Q: Which surface of the target does this binder cover? The target is acyl carrier protein from Rhodobacterales, and the design is a 65-residue minibinder.

Target: MPDTITQPALAEILADALADIVETSSGTRPATVNRDASLTSFGLDSLAMVNLVTLIEERLDIELEPELAFNYPTINALADFIGQMQRVPHAQE

Starting binder: SERREAYRLAAIGFEEAKRQAEEMGGSVEDIIEIGIDFLRERIPDPEFLSEAISFFFFLVRRDLQ

Structure prediction before any mutation:
């Protein structure tokens, strides 16, 4: 088992969280998530964006700033940022 | 947590302020007035209120550009 979660594995977790948030907002869960699409293209308002960050925090058991989804507005961008956080020795110290 | 709730309230207030301003044909100034009033009514702790207002203005700047 690898010591860190890979970017594709992180992106899968984040895409699943996004799909849950979209389902909550629209009543329909998307069958697939374009990981390079802007989060707002899924119809998320500002509250849904904050809720997405909170859900990601819970699933990964990490702390994130709520601005994150606005500054890194795609699943792949978020996964890249979070993956880079895991390689900094913050979580070990 | 109280901090996460403050951020959630800022987002709620922003979306509600936009909805009300659109309904009345209002401007960005109306959005700000409505949103700040919303936050003051709901966040008694001045430190968390300040954080919520800061995030509210972050949303205004990014959404209305």
């Amino acid at each position: 088992m690898p010591d860190t979660i890979t970017q594709p594995a992180l992106a899968e977790i984040l895409a699943d969280a996004l799909a849950d948030i979209v389902e909550t907002s629209s009543g329909t869960r998307p069958a697939t998530v374009n990981r390079d699409a802007s989060l707002t293209s899924f119809g998320l308002d500002s509250l849904a964006m904050v809720n997405l960050v909170t859900l990601i925090e819970e699933r990964l058991d990490i702390e994130l700033e709520p601005e994150l989804a606005f500054n890194y507005p795609t699943i792949n961008a978020l996964a890249d940022f979070i993956g880079q956080m895991q390689r900094v020795p913050h979580a070990q110290e | 947590s109280e901090r996460r709730e403050a951020y959630r309230l800022a987002a709620i207030g922003f979306e509600e302020a936009k909805r009300q301003a659109e309904e009345m044909g209002g401007s960005v100034e109306d959005i700000i007035e409505i949103g700040i009033d919303f936050l003051r009514e709901r966040i008694p702790d001045p430190e968390f209120l300040s954080e919520a207002i800061s995030f509210f203005f972050f949303l205004v700047r990014r959404d209305l550009q």

A: It covers a mostly helical patch where the target's nonpolar L47, V50, P66 and F70 lie among the acidic D45, E57, E65 and E67. The binder meets it with helices 1 and 3. All structures and outcomes here are computed predictions, and none is a measurement.

Q: Each variant builds on the running best, initially the starting binder. What does F55Y do?

A: It ranks far worse. F55, on helix 3, rests against target V50, P66 and E67, whereas the tyrosine variant has no reliable pose. The added hydroxyl may be costly to bury there.

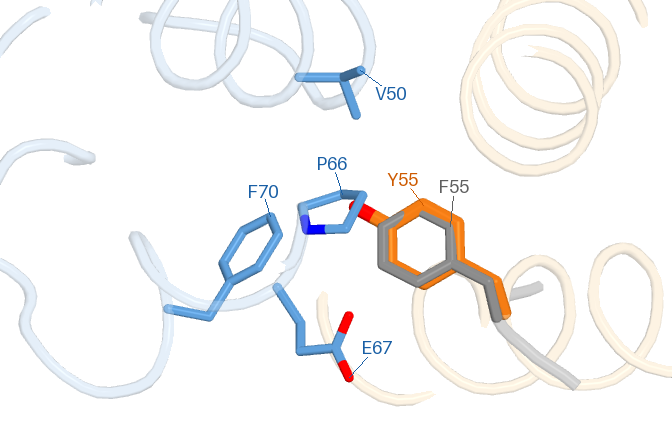
F55Y beside target V50, P66, E67 and F70, with the old side chain gray, the new one orange and target residues blue. These views use one predicted model apiece and draw its polar contacts as dashes; a bond that most other predictions lack is treated as absent in the text.

Q: What about A11N with F55W?

A: Predicted affinity is much lower. A11, on helix 1, sits against target S46 and L47. Both replacements add bulk to the interface and may crowd it, but the pose is uncertain and neither can be blamed alone.

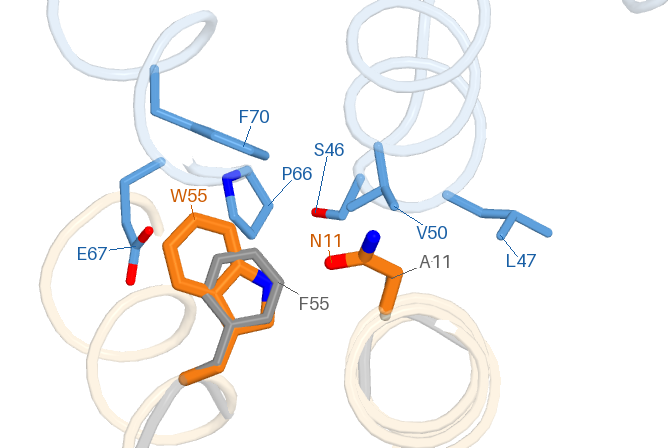
A11N and F55W laid onto the earlier pose, near target S46, L47, V50 and P66.

Q: How does E15Y fare?

A: It is predicted to be very damaging. E15, on helix 1, touches target D45 and hydrogen-bonds to the backbone and side chain of target S46. Tyrosine probably cannot reproduce that geometry, and the binder is no longer placed with confidence.

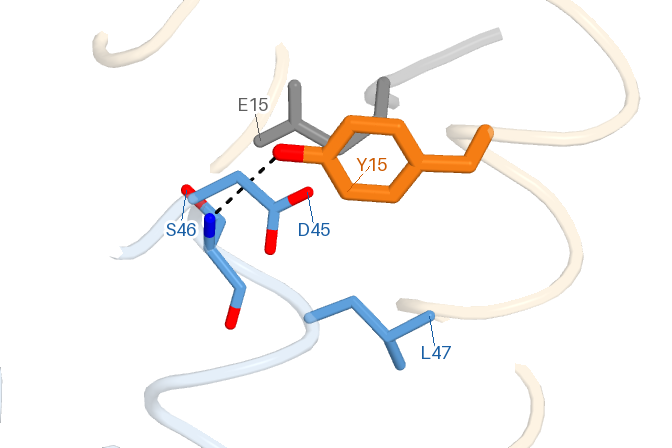
E15Y beside target D45, S46 and L47.

Q: And R4E together with A11F?

A: The pair ranks far worse, with no dependable pose. R4, on helix 1, forms a salt bridge with target E57, which glutamate would likely repel. Phenylalanine may also overfill the space that A11 occupies, though the two effects cannot be separated.

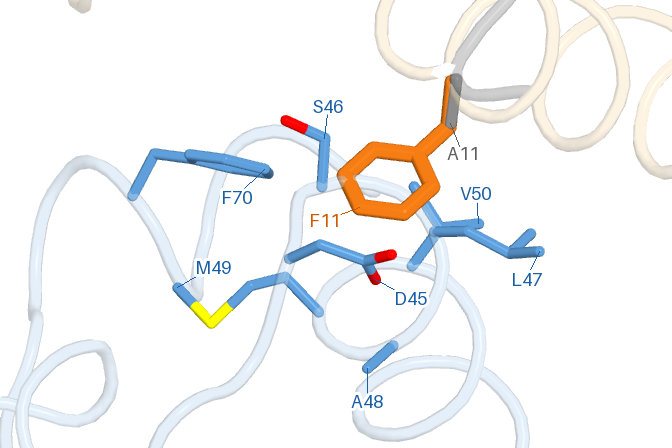
A11F laid onto the earlier pose, near target S46, L47, V50 and F70.

Q: What happens with F55L?

A: It is predicted to diminish binding. Leucine still touches target P66 and E67 but no longer reaches V50. Nearby contacts rearrange, and binder R62 loses its hydrogen bond to target N71. A smaller nonpolar side chain seems only a partial substitute for the ring.

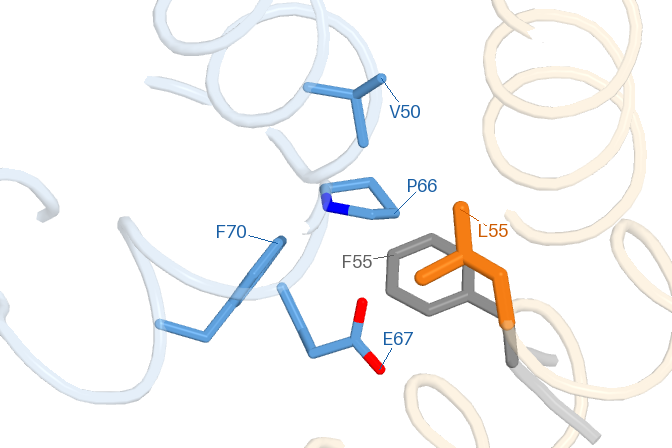
F55L among target V50, P66, E67 and F70.

Q: What is the effect of F14A, on helix 1?

A: It is expected to hurt considerably. F14 only grazes target S46, and alanine makes no lasting contact. However, binder E15 loses its packing against target D45 and S46 and its bond to the S46 backbone, so F14 may hold its neighbour in position.

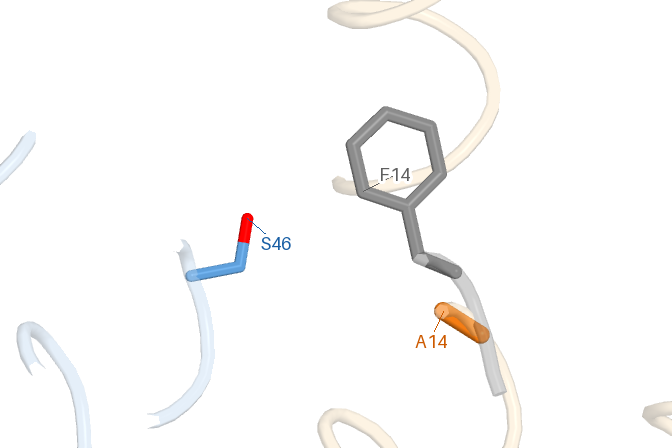
F14A near target S46.

Q: How does E15N compare?

A: It ranks worse. Asparagine removes a negative charge from beside target D45, but it loses the hydrogen bonds to target S46 and only brushes D45 and L47. The shorter side chain may lack the necessary reach.

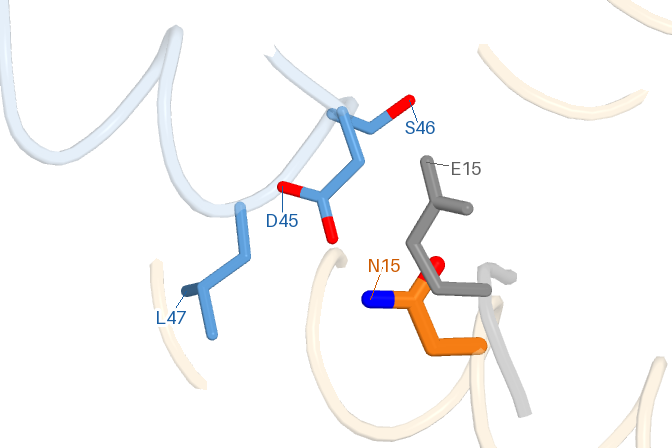
E15N with target D45, S46 and L47.

Q: What about E15L with R62V?

A: The pair is predicted to be tolerated, ranking about the same, and is not carried forward. Leucine lies against target D45 without the S46 bonds. On helix 3, valine barely reaches target F70, whereas R62 packs there and hydrogen-bonds to its backbone and to target N71. Relief of charge repulsion might offset these losses, but the contacts do not settle it.

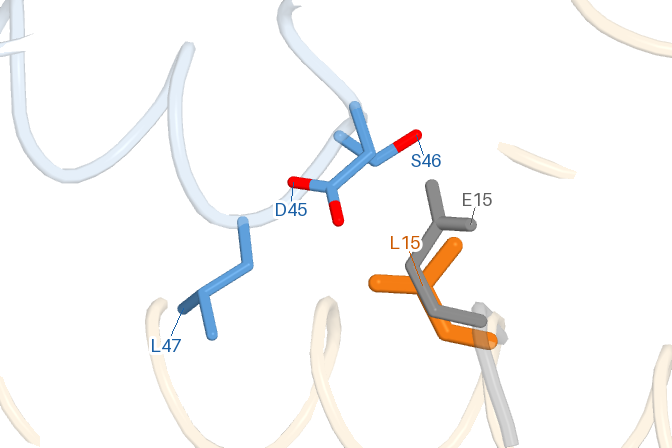
E15L next to target D45, S46 and L47.

Q: And Y7H with E15P?

A: Predicted affinity is far lower, and no trustworthy pose emerges. Y7, on helix 1, leans on target P66, which the smaller histidine may cover poorly. Proline would give up the bonds made by E15 and could distort the helix. Either replacement may be responsible.

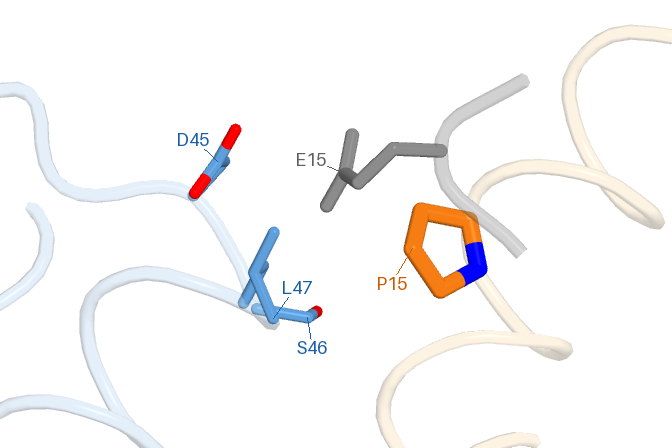
E15P near target D45, S46 and L47.

Q: What does F55H do?

A: It is predicted to diminish binding sharply, leaving the pose unresolved. Histidine keeps a ring, but a smaller and more polar one, probably a poor match for target V50 and P66.

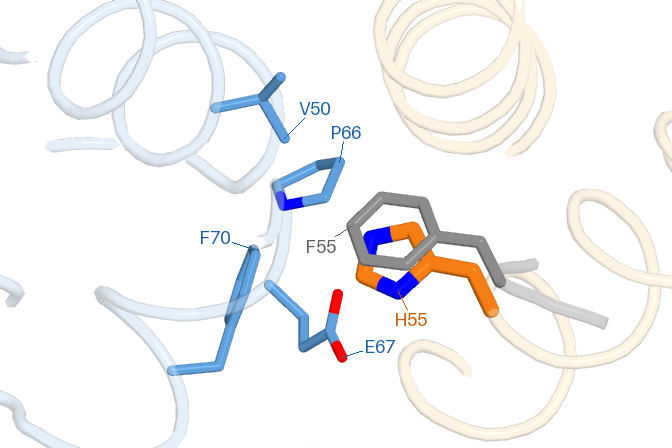
F55H with target V50, P66, E67 and F70.

Q: How about L59F, on helix 3?

A: It ranks far worse. L59 fits against target S46 and F70, while the variant has no convincing placement. The larger, rigid ring may not fit the same space.

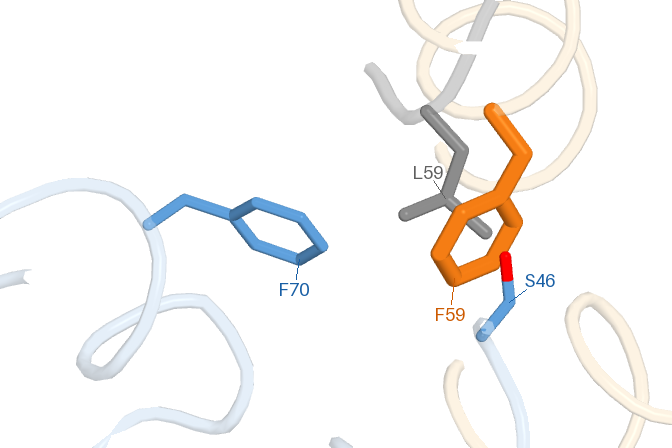
L59F beside target S46 and F70.

Q: What comes of R4H with F58W?

A: The pair is expected to hurt. Histidine trades the salt bridge with target E57 for a hydrogen bond and packing. At position 58, on helix 3, tryptophan keeps contact with target F70 but loses E67, and binder F55 slips off target P66. Any of these changes could contribute.

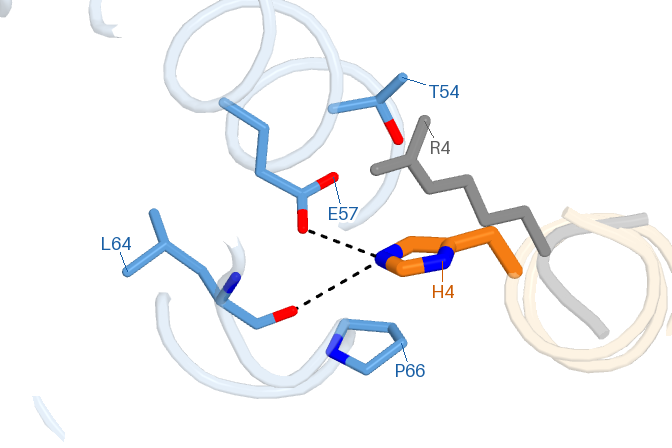
R4H near target T54, E57, L64 and P66.

Q: What about S27G with E51R?

A: The pair ranks better and becomes the running best. Neither position 27, in a loop, nor 51, on helix 3, steadily touches the target before or after. Elsewhere, binder R3, on helix 1, gains a salt bridge to target E57, packing against E63 and a hydrogen bond to the L64 backbone, while binder R62 loses its bond to target N71. A more positive binder may suit this acidic surface, but neither replacement can be credited alone.

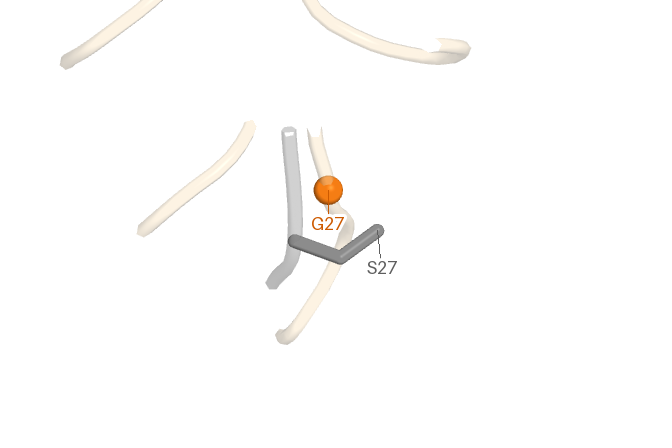
S27G, with no target residue close enough to be drawn.

Q: On that background, what does F55A do?

A: It is predicted to be highly damaging. F55 now touches target V50, P66, E67 and F70, and alanine holds none of these, presumably leaving a gap. Binder R3 also moves from its new partners to target E65, P66 and E67.

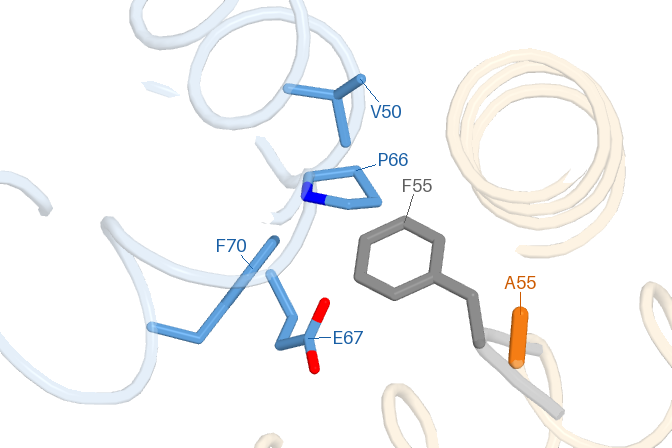
F55A among target V50, P66, E67 and F70.

Q: And R3E with E15I?

A: Predicted affinity is lower. Position 3 loses steady contact, including salt bridges to target E57 and E63, plausibly through repulsion. Isoleucine touches target D45 and L47 but cannot make the S46 bonds. Binder Y7 also loses a hydrogen bond to target E65, while binder R8 gains one to target N51. Each replacement's share is unclear.

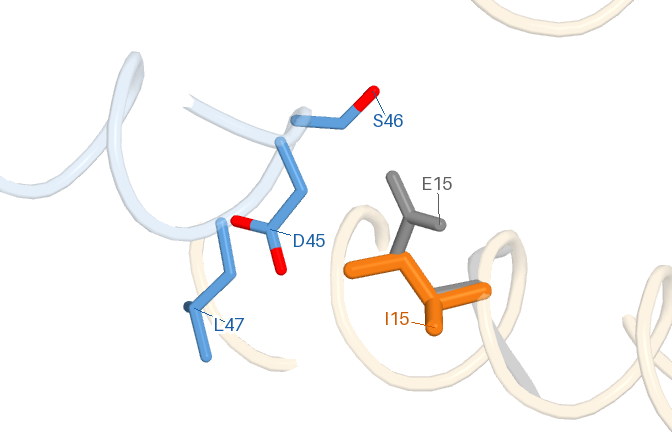
E15I beside target D45, S46 and L47.

Q: How does I12W with E15Y fare?

A: It ranks far worse, without a reliable pose. I12, on helix 1, makes a nonpolar contact with target L47. Tryptophan could crowd it, but E15Y alone is already very damaging in the predictions, so this says little about position 12.

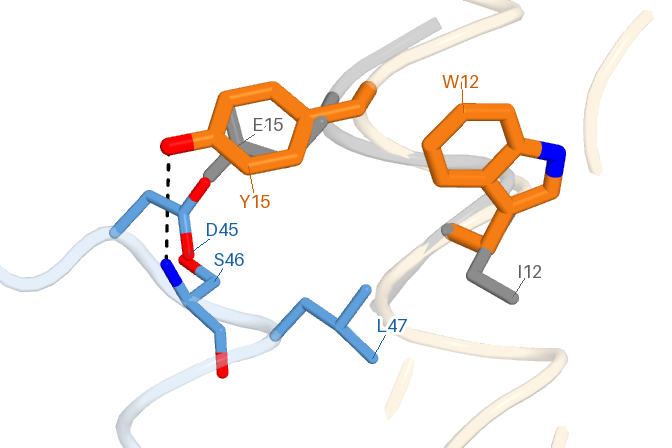
I12W and E15Y with target D45, S46 and L47.

Q: What happens with E15R?

A: It is predicted to diminish binding. Arginine forms a salt bridge with target D45 and touches L47, but the hydrogen bonds to target S46 disappear, as does binder A11's contact with that serine. Pairing the charges apparently does not repay the lost fit.

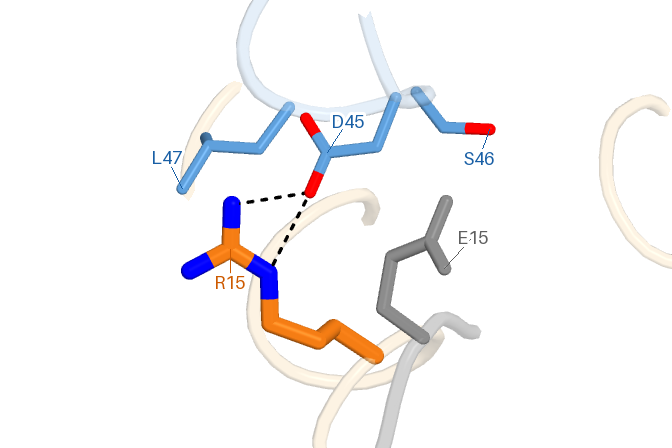
E15R near target D45, S46 and L47.

Q: What does R62K do?

A: It is predicted to boost binding and joins the running best. Lysine stays against target F70 but lacks arginine's hydrogen bond to that residue's backbone. The contacts do not explain the gain, though they suggest the bond is dispensable.

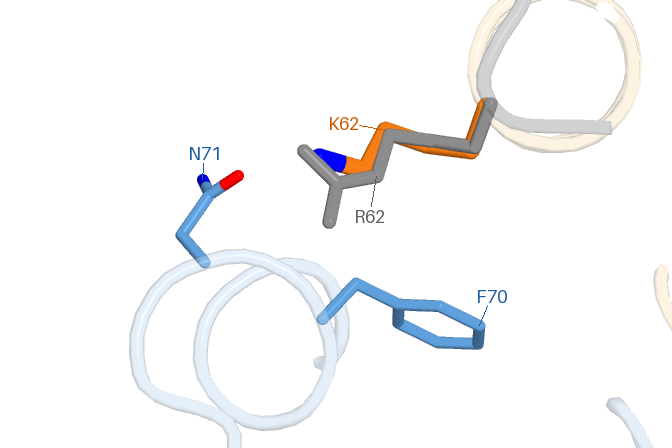
R62K beside target F70 and N71.

Q: And Y7A with K62L?

A: The pair ranks worse, and the pose shifts. Alanine touches target V50 in place of tyrosine's contacts with E65 and P66, while leucine meets target M49 as well as F70. Binder R51 takes over from R4 in pairing with target E57, and binder R3 loses its bond to target L64. Y7 may help set the orientation, but its effect is not isolated.

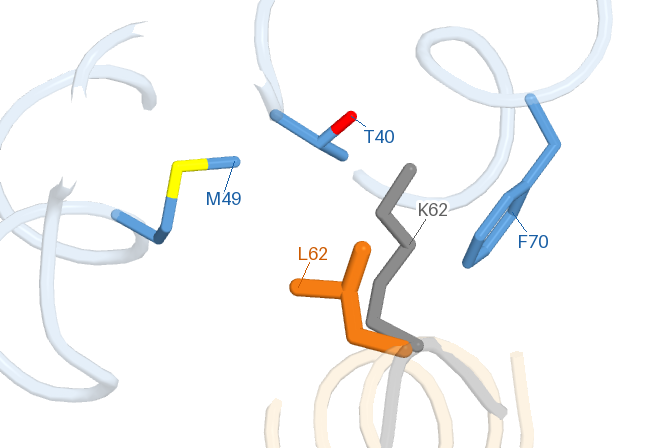
K62L near target T40, M49 and F70, with the old binder laid onto the new pose.

Q: Which design is best overall?

A: The one carrying S27G, E51R and R62K. It ranks far better than the start, and its interface is predicted with confidence.

Final binder: SERREAYRLAAIGFEEAKRQAEEMGGGVEDIIEIGIDFLRERIPDPEFLSRAISFFFFLVRKDLQ

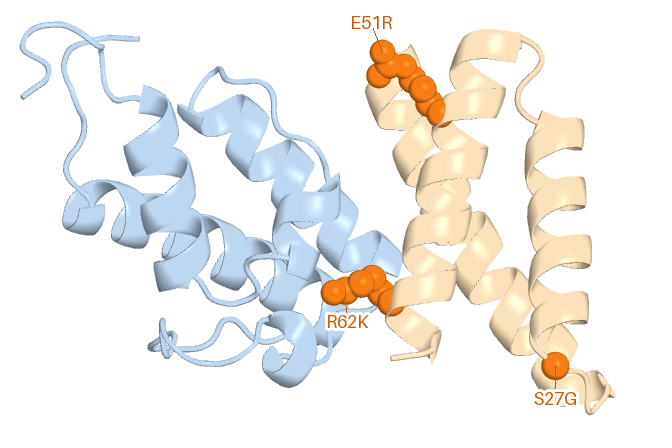
The final complex, with the target pale blue, the binder pale orange and the side chains changed by S27G, E51R and R62K as orange spheres.

Q: What does this target want from a binder?

A: The predictions favor a closely fitted nonpolar centre. Binder F55 covers target V50, P66, E67 and F70, and smaller, larger or more polar alternatives all rank worse. Around it, binder A11 and I12 meet target L47, binder Y7 meets target P66, and binder F58, L59 and K62 meet target F70. Leucine is preferred to phenylalanine at 59, and lysine to arginine at 62.

At the edges, they favor positive side chains at binder positions 3 and 4, facing target E57, E58 and E63. They also favor keeping binder E15 hydrogen-bonded to target S46, apparently supported by binder F14, although leucine at 15 is tolerated alongside R62V. The changes they disfavor are trimming F14 or F55 and placing tyrosine at 15. Paired replacements also argue, less firmly, against acids at 3 and 4, bulk at 11 and proline at 15.